# A minibinder against gamma-glutamyl-gamma-aminobutyrate hydrolase

The surface covered by this binder lies on a bacterial gamma-glutamyl-gamma-aminobutyrate hydrolase. It takes in one face of the enzyme's alanine-rich C-terminal helix, a shorter neighbouring helix, and a loop flanked by tryptophans on the adjoining strands.

Target sequence: MKPIIGITPSMVPGTEDRPGRRISLAADYVQAVAAAGGTPIVLAPVDGPVDRLLDVIDGLLLSGGGDIRPDRFGDRDVHPTVDGIDDLRDTFELALVDGAMRRGLPILGICRGCQVLNVALGGTLIQDIPDQHGTTIAHRQSDQKIPASEPSHPVTAEPGSLLDTVYGTTELQVNSFHHQSVRDIAPRLQVVGRAPDGIIEAVWCPDAAWVLGLQWHPELMFQAHPEHLRPFQALVAAASVARRATAAAD

Starting minibinder, 66 residues: DDEWDELLERLSDRVSEEEVKRVIRRNGLSPRELLEMIKDMTDDQVEILIRVLAFQAENAERRRRR

Folding the sequences together gives this model.
Amino acid sequence: MKPIIGITPSMVPGTEDRPGRRISLAADYVQAVAAAGGTPIVLAPVDGPVDRLLDVIDGLLLSGGGDIRPDRFGDRDVHPTVDGIDDLRDTFELALVDGAMRRGLPILGICRGCQVLNVALGGTLIQDIPDQHGTTIAHRQSDQKIPASEPSHPVTAEPGSLLDTVYGTTELQVNSFHHQSVRDIAPRLQVVGRAPDGIIEAVWCPDAAWVLGLQWHPELMFQAHPEHLRPFQALVAAASVARRATAAAD
Amino acid sequence: DDEWDELLERLSDRVSEEEVKRVIRRNGLSPRELLEMIKDMTDDQVEILIRVLAFQAENAERRRRR
């Protein structure tokens, strides 16, 4: 049977004629998991224990979205450009990472999801790359009118790393839609990919079964550039092994 | 044996027999169990699966030797 991949959604604010908040997920994540051979499900954000959600999934996909509230990584100040904060989403995803790590569930974090992975494990974020890092790479290619399916900058993978293994090369071409990034890497994570300006683009956990964070959006690229399905294929592969181990224990 | 031969035939020339043995040994799998896992996968999915599992096995082995 296909492994179940739980995908975290965004929270979308209400409008004047629809004041209730909505749960939303770009179909690209669903399509990537399905194309990779997994069964996607959307994990509805809840206030409270996440154990029953973790019981039903074989792997976790942390989707992109808004910024994490800075006090979650120990920053007292909130940079003026911080946007899209949702405390329920922050609490939910931090709890999911903690529980998934204890269970040995595979985790893929994309964009915001890479940042959530780092924060959950004790790391910090650059709150605004233009102001706090300074770079010639915008990391927001919509400002350059480059289609989301197309790369805007390279990433160099550490030779022999999980990133290199997944993609089959150390030289990657990636898209970019973020103004934040990993600052201090969490103690359990290692950097495995960087942009030319030194921005951390990929992290992994060497003492976990399978945990990978990517700062770019491969879900937006894979239909035009099939190599970008590989992170989802690797997640599904790792989830298949985890499901077998759980079934044997029963 | 037949299940071993079928498994090695399914895997591309990119994955060595030794990597397959390591995957099976380190993950507590049999050739039959691995064949069942991959039966509905494309060749690309199978290649990625084996590479990921081999990487995890090598990483775990390196940590134990410390």
């Amino acid at each position: 049977m296909k492994p179940i991949i739980g995908i975290t959604p965004s929270m979308v604010p209400g409008t004047e004629d629809r004041p209730g908040r909505r749960i939303s997920l770009a179909a690209d994540y669903v399509q990537a998991v399905a194309a990779a051979g997994g069964t996607p499900i959307v994990l509805a954000p809840v206030d409270g224990p996440v154990d029953r959600l973790l019981d039903v999934i074989d792997g976790l996909l942390l989707s992109g979205g808004g910024d994490i509230r800075p006090d979650r990584f120990g920053d007292r100040d909130v940079h003026p450009t911080v946007d899209g904060i949702d405390d329920l989403r922050d609490t939910f995803e931090l709890a999911l990472v903690d529980g998934a790590m204890r269970r040995g569930l595979p985790i893929l974090g994309i964009c915001r999801g890479c940042q959530v992975l780092n924060v959950a494990l004790g790391g910090t974020l650059i709150q605004d790359i233009p102001d706090q890092h300074g770079t010639t790479i915008a990391h927001r290619q919509s400002d350059q009118k480059i289609p989301a399916s197309e790369p805007s900058h390279p990433v160099t993978a550490e030779p022999g790393s999980l990133l290199d293994t997944v993609y089959g090369t150390t030289e990657l071409q990636v898209n970019s839609f973020h103004h934040q990034s990993v600052r201090d890497i969490a103690p359990r994570l290692q950097v495995v990919g960087r942009a030319p300006d030194g921005i951390i683009e990929a992290v992994w956990c060497p003492d976990a079964a399978w945990v990978l964070g990517l700062q770019w959006h491969p879900e937006l690229m894979f239909q035009a550039h099939p190599e970008h399905l590989r992170p989802f294929q690797a997640l599904v592969a790792a989830a298949s092994v985890a499901r077998r181990a759980t079934a044997a224990a029963d | 044996d037949d299940e071993w031969d079928e498994l090695l035939e399914r895997l591309s020339d990119r994955v060595s027999e030794e990597e397959v043995k390591r995957v099976i040994r380190r993950n507590g799998l049999s050739p039959r169990e691995l064949l069942e896992m991959i039966k509905d996968m494309t060749d690309d999915q199978v290649e990625i699966l084996i590479r990921v599992l081999a990487f995890q096995a090598e990483n775990a082995e390196r940590r134990r030797r410390r």

All the structures and changes in binding described here were computed predictions, not laboratory observations. Each mutant was made from the best design so far and compared with it.

In the starting model, the binder's fourth helix ran from the target's C-terminal helix, near Gln233 and Ala237, past Trp210 and Trp204 to the loop containing Pro206. The binder's second and third helices, with the loop between them, gathered around target Arg244.

## Polar contacts with the target's C-terminal helix

With the E33D mutation, the predicted complex was about as tight as with the starting design. Binder Glu33, in the third helix, had formed a salt bridge with target Arg244. The shorter aspartate kept the negative charge and the bridge, and also lay against the arginine, while the backbone hydrogen bond from binder Asn27 to Arg244 was lost. The mutation was not kept.

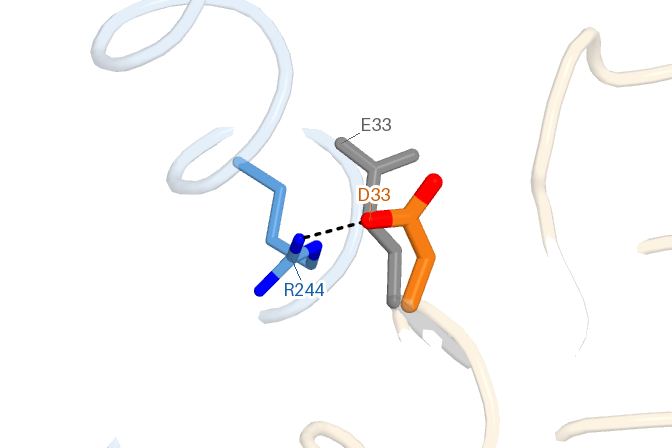
E33D beside target Arg244, with the old side chain in gray, the new one in orange and the target in blue. Throughout, dashed lines are the polar contacts of just the one model drawn; some don't hold up in repeat predictions, and the text doesn't count them.

Q45N appeared inconsequential for predicted binding. Binder Gln45, early in the fourth helix, had hydrogen-bonded to the backbone of target Ala35 and Ala36. Asparagine carries the same amide on a shorter arm, and it bonded to target Ala36 and Gln233, while binder Val52 gained contact with target Ala237 and Ala238. The rearrangement seemed an even trade, and Gln45 stayed.

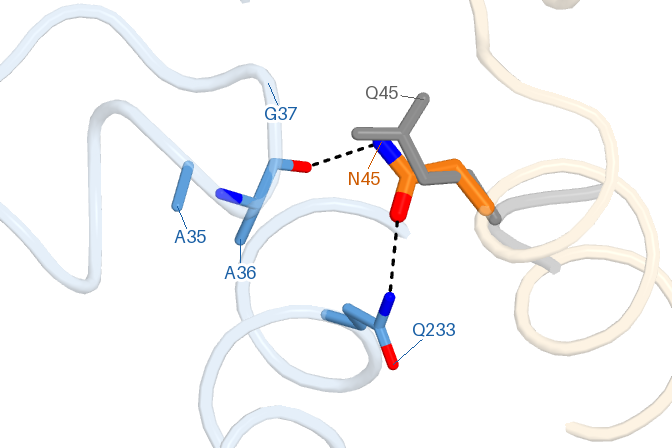
Q45N with target Ala35, Ala36, Gly37 and Gln233.

## The tryptophans and the loop between them

The predicted consequence of F55Y was preserved binding. Binder Phe55, in the fourth helix, had rested among target Ser161, Leu162, Thr165 and Trp204. Tyrosine lay against Leu162, Trp204 and Trp210 and hydrogen-bonded to Trp204. Binder Val52 again reached target Ala237 and Ala238, but binder Gln56 lost its bond to target Ala209, and binder Asn59 parted from Trp204. These losses may have offset the gains, and Phe55 was retained.

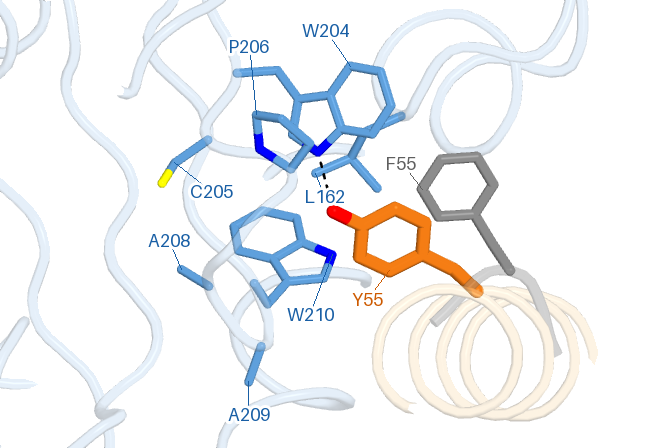
F55Y with target Leu162, Trp204, Trp210 and nearby residues.

The complex with the Q56M mutant was predicted to be tighter than with the starting design. Binder Gln56, also in the fourth helix, had hydrogen-bonded to the backbone of target Ala209. Methionine instead nestled against target Ala209, Trp210 and Ala238, nonpolar neighbours that probably suited its flexible, hydrophobic chain better than an amide. Binder Asn59 gained a hydrogen bond to the backbone of target Ala208, although the bonds from binder Asn27 to target Arg244 and from binder Gln45 to target Ala36 disappeared. This mutant became the best design so far.

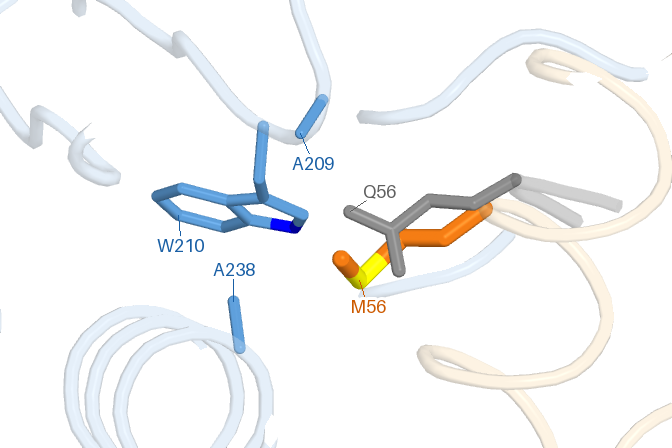
Q56M with target Ala209, Trp210 and Ala238.

N59V and R63W together appeared detrimental to predicted binding. Both lay late in the fourth helix. Binder Asn59 had touched target Trp204 and hydrogen-bonded to the backbone of Pro206 and Ala208; valine, whose side chain cannot form such bonds, kept only the Trp204 contact. Binder Arg63 had lain against target Asp207 and bonded to the backbone of Asp207 and Ala208, whereas tryptophan covered Pro206 and Asp207 and bonded to the Pro206 backbone. Poorer hydrogen bonding to the loop was a plausible cause, but neither mutation was tested alone. Both were dropped.

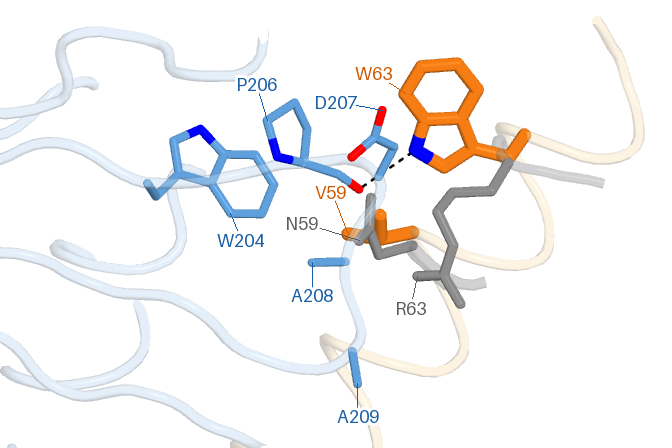
N59V and R63W with target Trp204 and the loop from Pro206 to Ala209.

The computed consequence of F55Y with N59E was greatly weakened binding. Binder Tyr55 kept the ring's contacts with target Leu162, Thr165 and Trp204, but not Ser161. Binder Glu59 only grazed target Trp204 and Pro206 and made none of asparagine's hydrogen bonds, although binder Arg63 gained one to the Pro206 backbone. Because F55Y had been neutral alone, albeit before Q56M, suspicion fell on the glutamate, whose carboxylate cannot donate hydrogen bonds to backbone carbonyls. The pair was discarded.

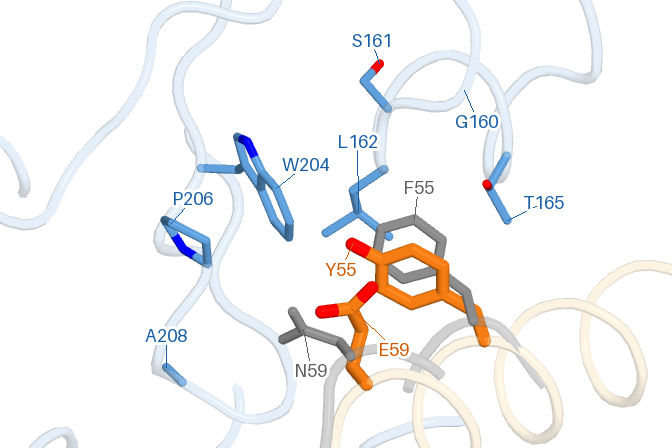
F55Y and N59E with target Ser161, Leu162, Thr165, Trp204, Pro206 and Ala208.

With R66Q, the modelled complex was likely no different in strength from that of the best design so far. Neither arginine nor glutamine at the binder's last position made lasting contact with the target, which fitted the result. The mutant was set aside.

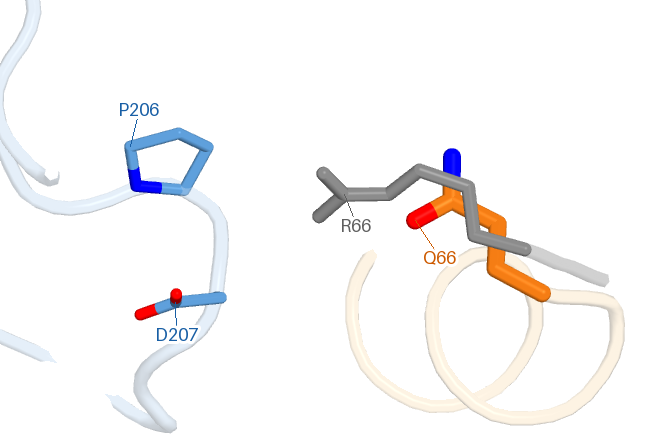
R66Q with target Pro206 and Asp207.

## Along the binder's fourth helix

I48E and N59D together appeared severely detrimental to predicted binding. Binder Ile48 had rested against target Arg230 and Gln233, while binder Asn59 had engaged target Trp204 and the loop backbone. The mutant could not be placed reliably on the target, so its contacts were unknown. Charge may have been unwelcome at a hydrophobic contact, and aspartate lacks asparagine's hydrogen bond donor, but both explanations remained conjecture. Neither mutation was kept.

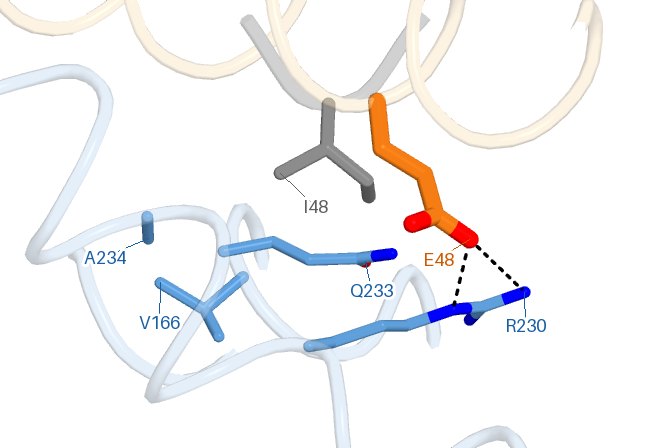
I48E with target Val166, Arg230, Gln233 and Ala234.

The predicted consequence of F55L was weakened binding. Leucine still touched target Leu162 and Thr165 but no longer reached Ser161 or Trp204. One helical turn away, binder Asn59 also lost its contact with Trp204 and its bonds to the backbone of target Pro206 and Ala208. Since tyrosine had been tolerated, the position seemed to need a broad aromatic ring, which perhaps also helped to seat its neighbour. Phe55 stayed.

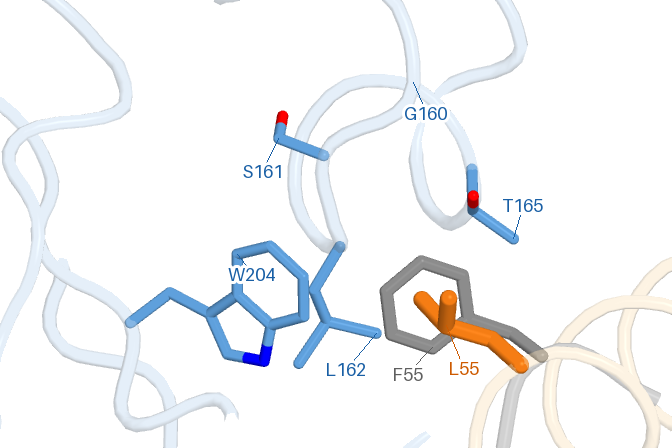
F55L with target Gly160, Ser161, Leu162, Thr165 and Trp204.

The binder bearing L49F was expected to form a tighter complex than the best design so far. Both leucine and phenylalanine lay against target Ala237, but in the mutant binder Leu53 touched that alanine too. A small alanine leaves room above a helix, and the flat ring may have covered this space more fully. L49F was carried forward with Q56M.

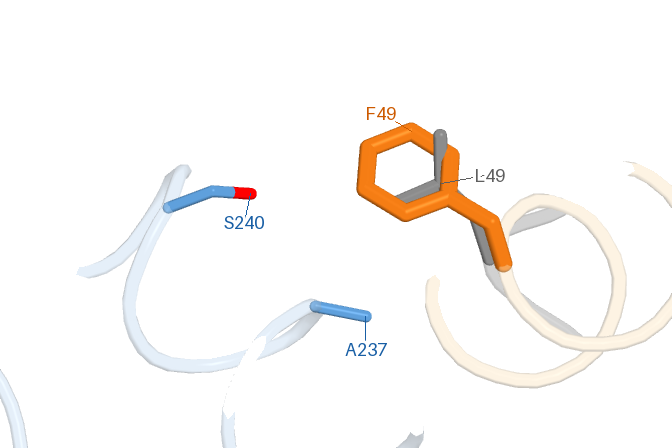
L49F with target Ala237 and Ser240.

## Around target Arg244 and the margins of the interface

L29F appeared to make little difference to predicted binding. Binder Leu29, in the loop between the second and third helices, had leaned on target Arg244. Phenylalanine kept that contact and extended to target Val241, yet the wider reach brought no evident benefit. Leu29 was retained.

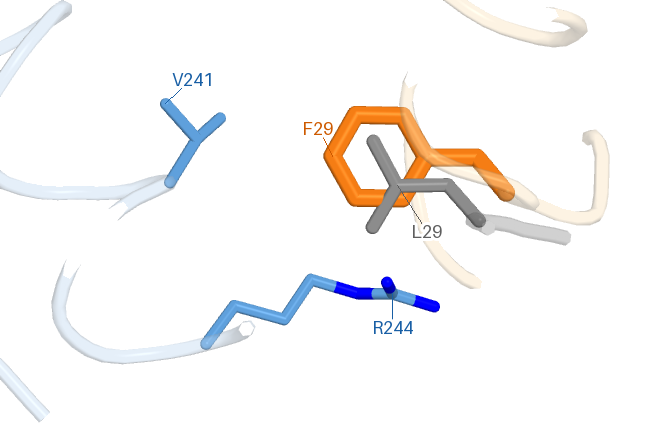
L29F with target Val241 and Arg244.

S30T combined with M37I resulted in weaker computed binding. Binder position 30, in the same loop, had no persistent target contact as serine or threonine. Binder Met37, in the third helix, had brushed target Ser240 and Val241, and isoleucine lost even this. So faint a contact explained little, and the two beta-branched side chains may instead have disturbed the binder's local shape. Both were dropped.

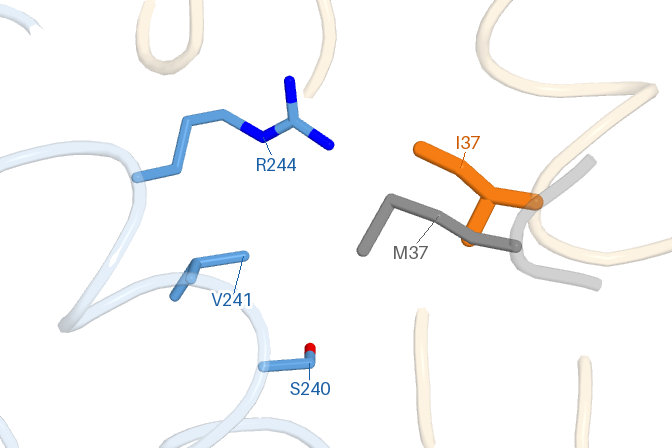
M37I with target Ser240, Val241 and Arg244.

With V15A and R66Q together, the complex was predicted to be tighter than with the best design so far. Binder position 15, in a loop, made no steady contact before or after. Binder Arg66 had just reached target Asp207, which glutamine did not, and binder Leu53 lost contact with target Ala237. The contacts did not explain the gain. R66Q had been neutral in an earlier design, but V15A was never tested alone, so the credit went to the pair. Both were carried forward.

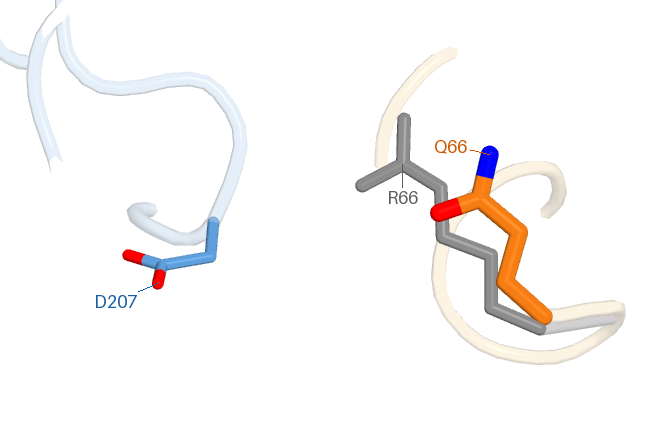
R66Q with target Asp207.

R25Y appeared harmful to modelled binding. Binder Arg25, in the second helix, had skimmed target Ala248, whereas tyrosine found no stable partner. The backbone hydrogen bond between binder Asn27 and target Arg244, present again in the best design so far, was lost, while binder Asn59 gained one to the backbone of target Ala208. The loss at Arg244 may have contributed, although that bond had vanished without a net penalty before. Arg25 stayed.

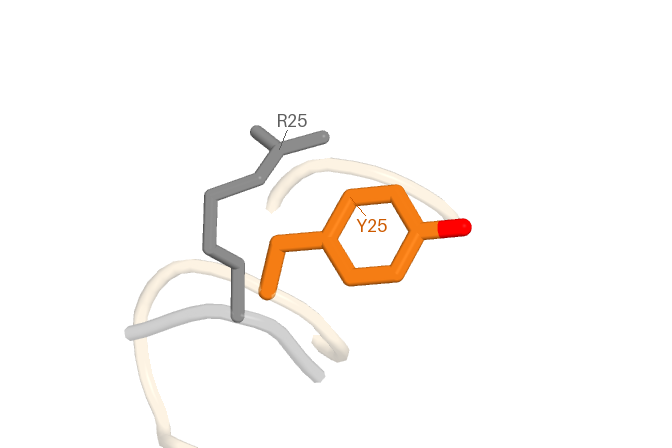
R25Y, with no target residue near enough to be drawn.

The predicted consequence of V23I with N27Y was strengthened binding. Both lay in the binder's second helix, where position 23 made no lasting target contact in either form. Binder Asn27 had touched target Val241 and formed the backbone hydrogen bond to Arg244. Tyrosine kept both interactions and also spread over target Arg244 and Ala245. An aromatic ring can lie well along an arginine side chain, so N27Y was the more obvious candidate, but its effect was not separated from that of V23I. Both were kept.

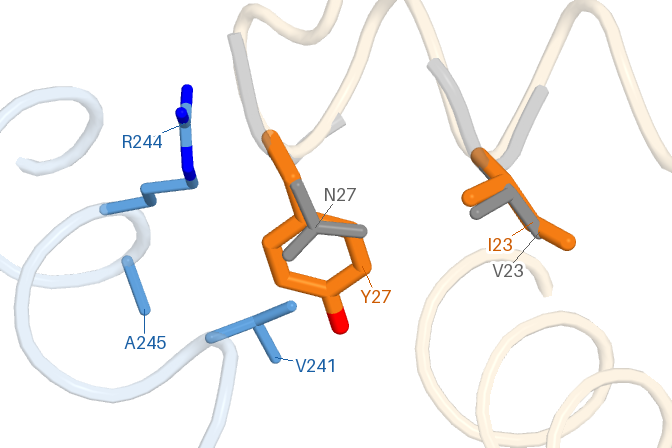
N27Y and V23I with target Val241, Arg244 and Ala245.

## The hydrophobic face of the fourth helix

The complex with the binder bearing I48M and M56Q was predicted to be far looser than with the best design so far. Binder Met48 kept isoleucine's contacts with target Arg230 and Gln233 and added Val166 and Ala234. Binder Gln56 hydrogen-bonded to the backbone of target Ala209 and touched Trp210, but gave up methionine's packing against Ala209 and Ala238. Elsewhere, binder Val52 reached target Ala238 and binder Arg64 formed a salt bridge with target Asp250, while binder Arg51 and Asn59 lost their packing against target Thr165 and Trp204, respectively. Reversing the favourable Q56M probably accounted for part of the decline, though I48M may have shared in it. The mutant was discarded.

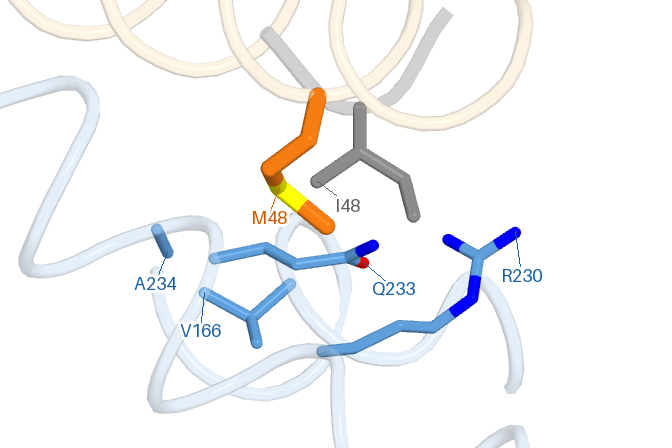
I48M with target Val166, Arg230, Gln233 and Ala234.

## The interface as a whole

The best design overall carried V15A, V23I, N27Y, L49F, Q56M and R66Q, and it was predicted to bind far better than the starting design, with a confidently modelled interface.

Final sequence: DDEWDELLERLSDRASEEEVKRIIRRYGLSPRELLEMIKDMTDDQVEIFIRVLAFMAENAERRRRQ

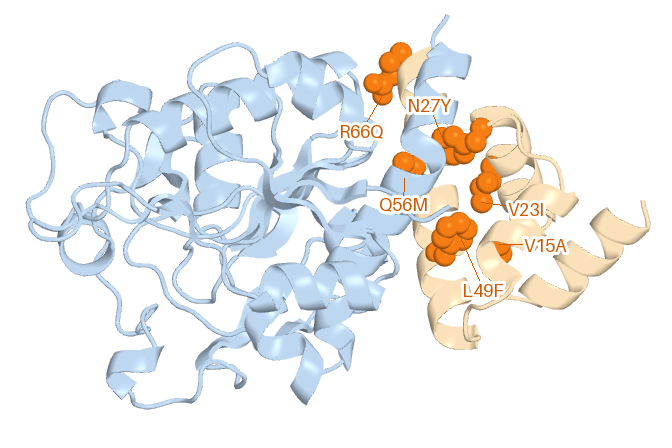
The final complex, with the target in pale blue, the binder in pale orange and the side chains that differ from the start as orange spheres.

The predictions favoured a binder whose fourth helix presented a broad hydrophobic face to this target. That meant phenylalanine at position 49 over target Ala237, an aromatic ring at 55 against target Leu162 and Trp204, and methionine at 56 among target Ala209, Trp210 and Ala238, with binder Ile48, Val52 and Leu53 completing the face. At one end, they favoured hydrogen bond donors, binder Asn59 and Arg63, facing the backbone of the target loop. At the other, they favoured binder Tyr27, introduced with Ile23, across target Val241, Arg244 and Ala245, and accepted either acidic residue at binder position 33 as a partner for Arg244.

The predictions argued against leucine at binder position 55, glutamine at 56 and tyrosine at 25. They also disfavoured the S30T and M37I pair and every mutant that replaced Ile48 or Asn59, with large losses whenever position 59 became acidic, although these changes were only ever tested in pairs.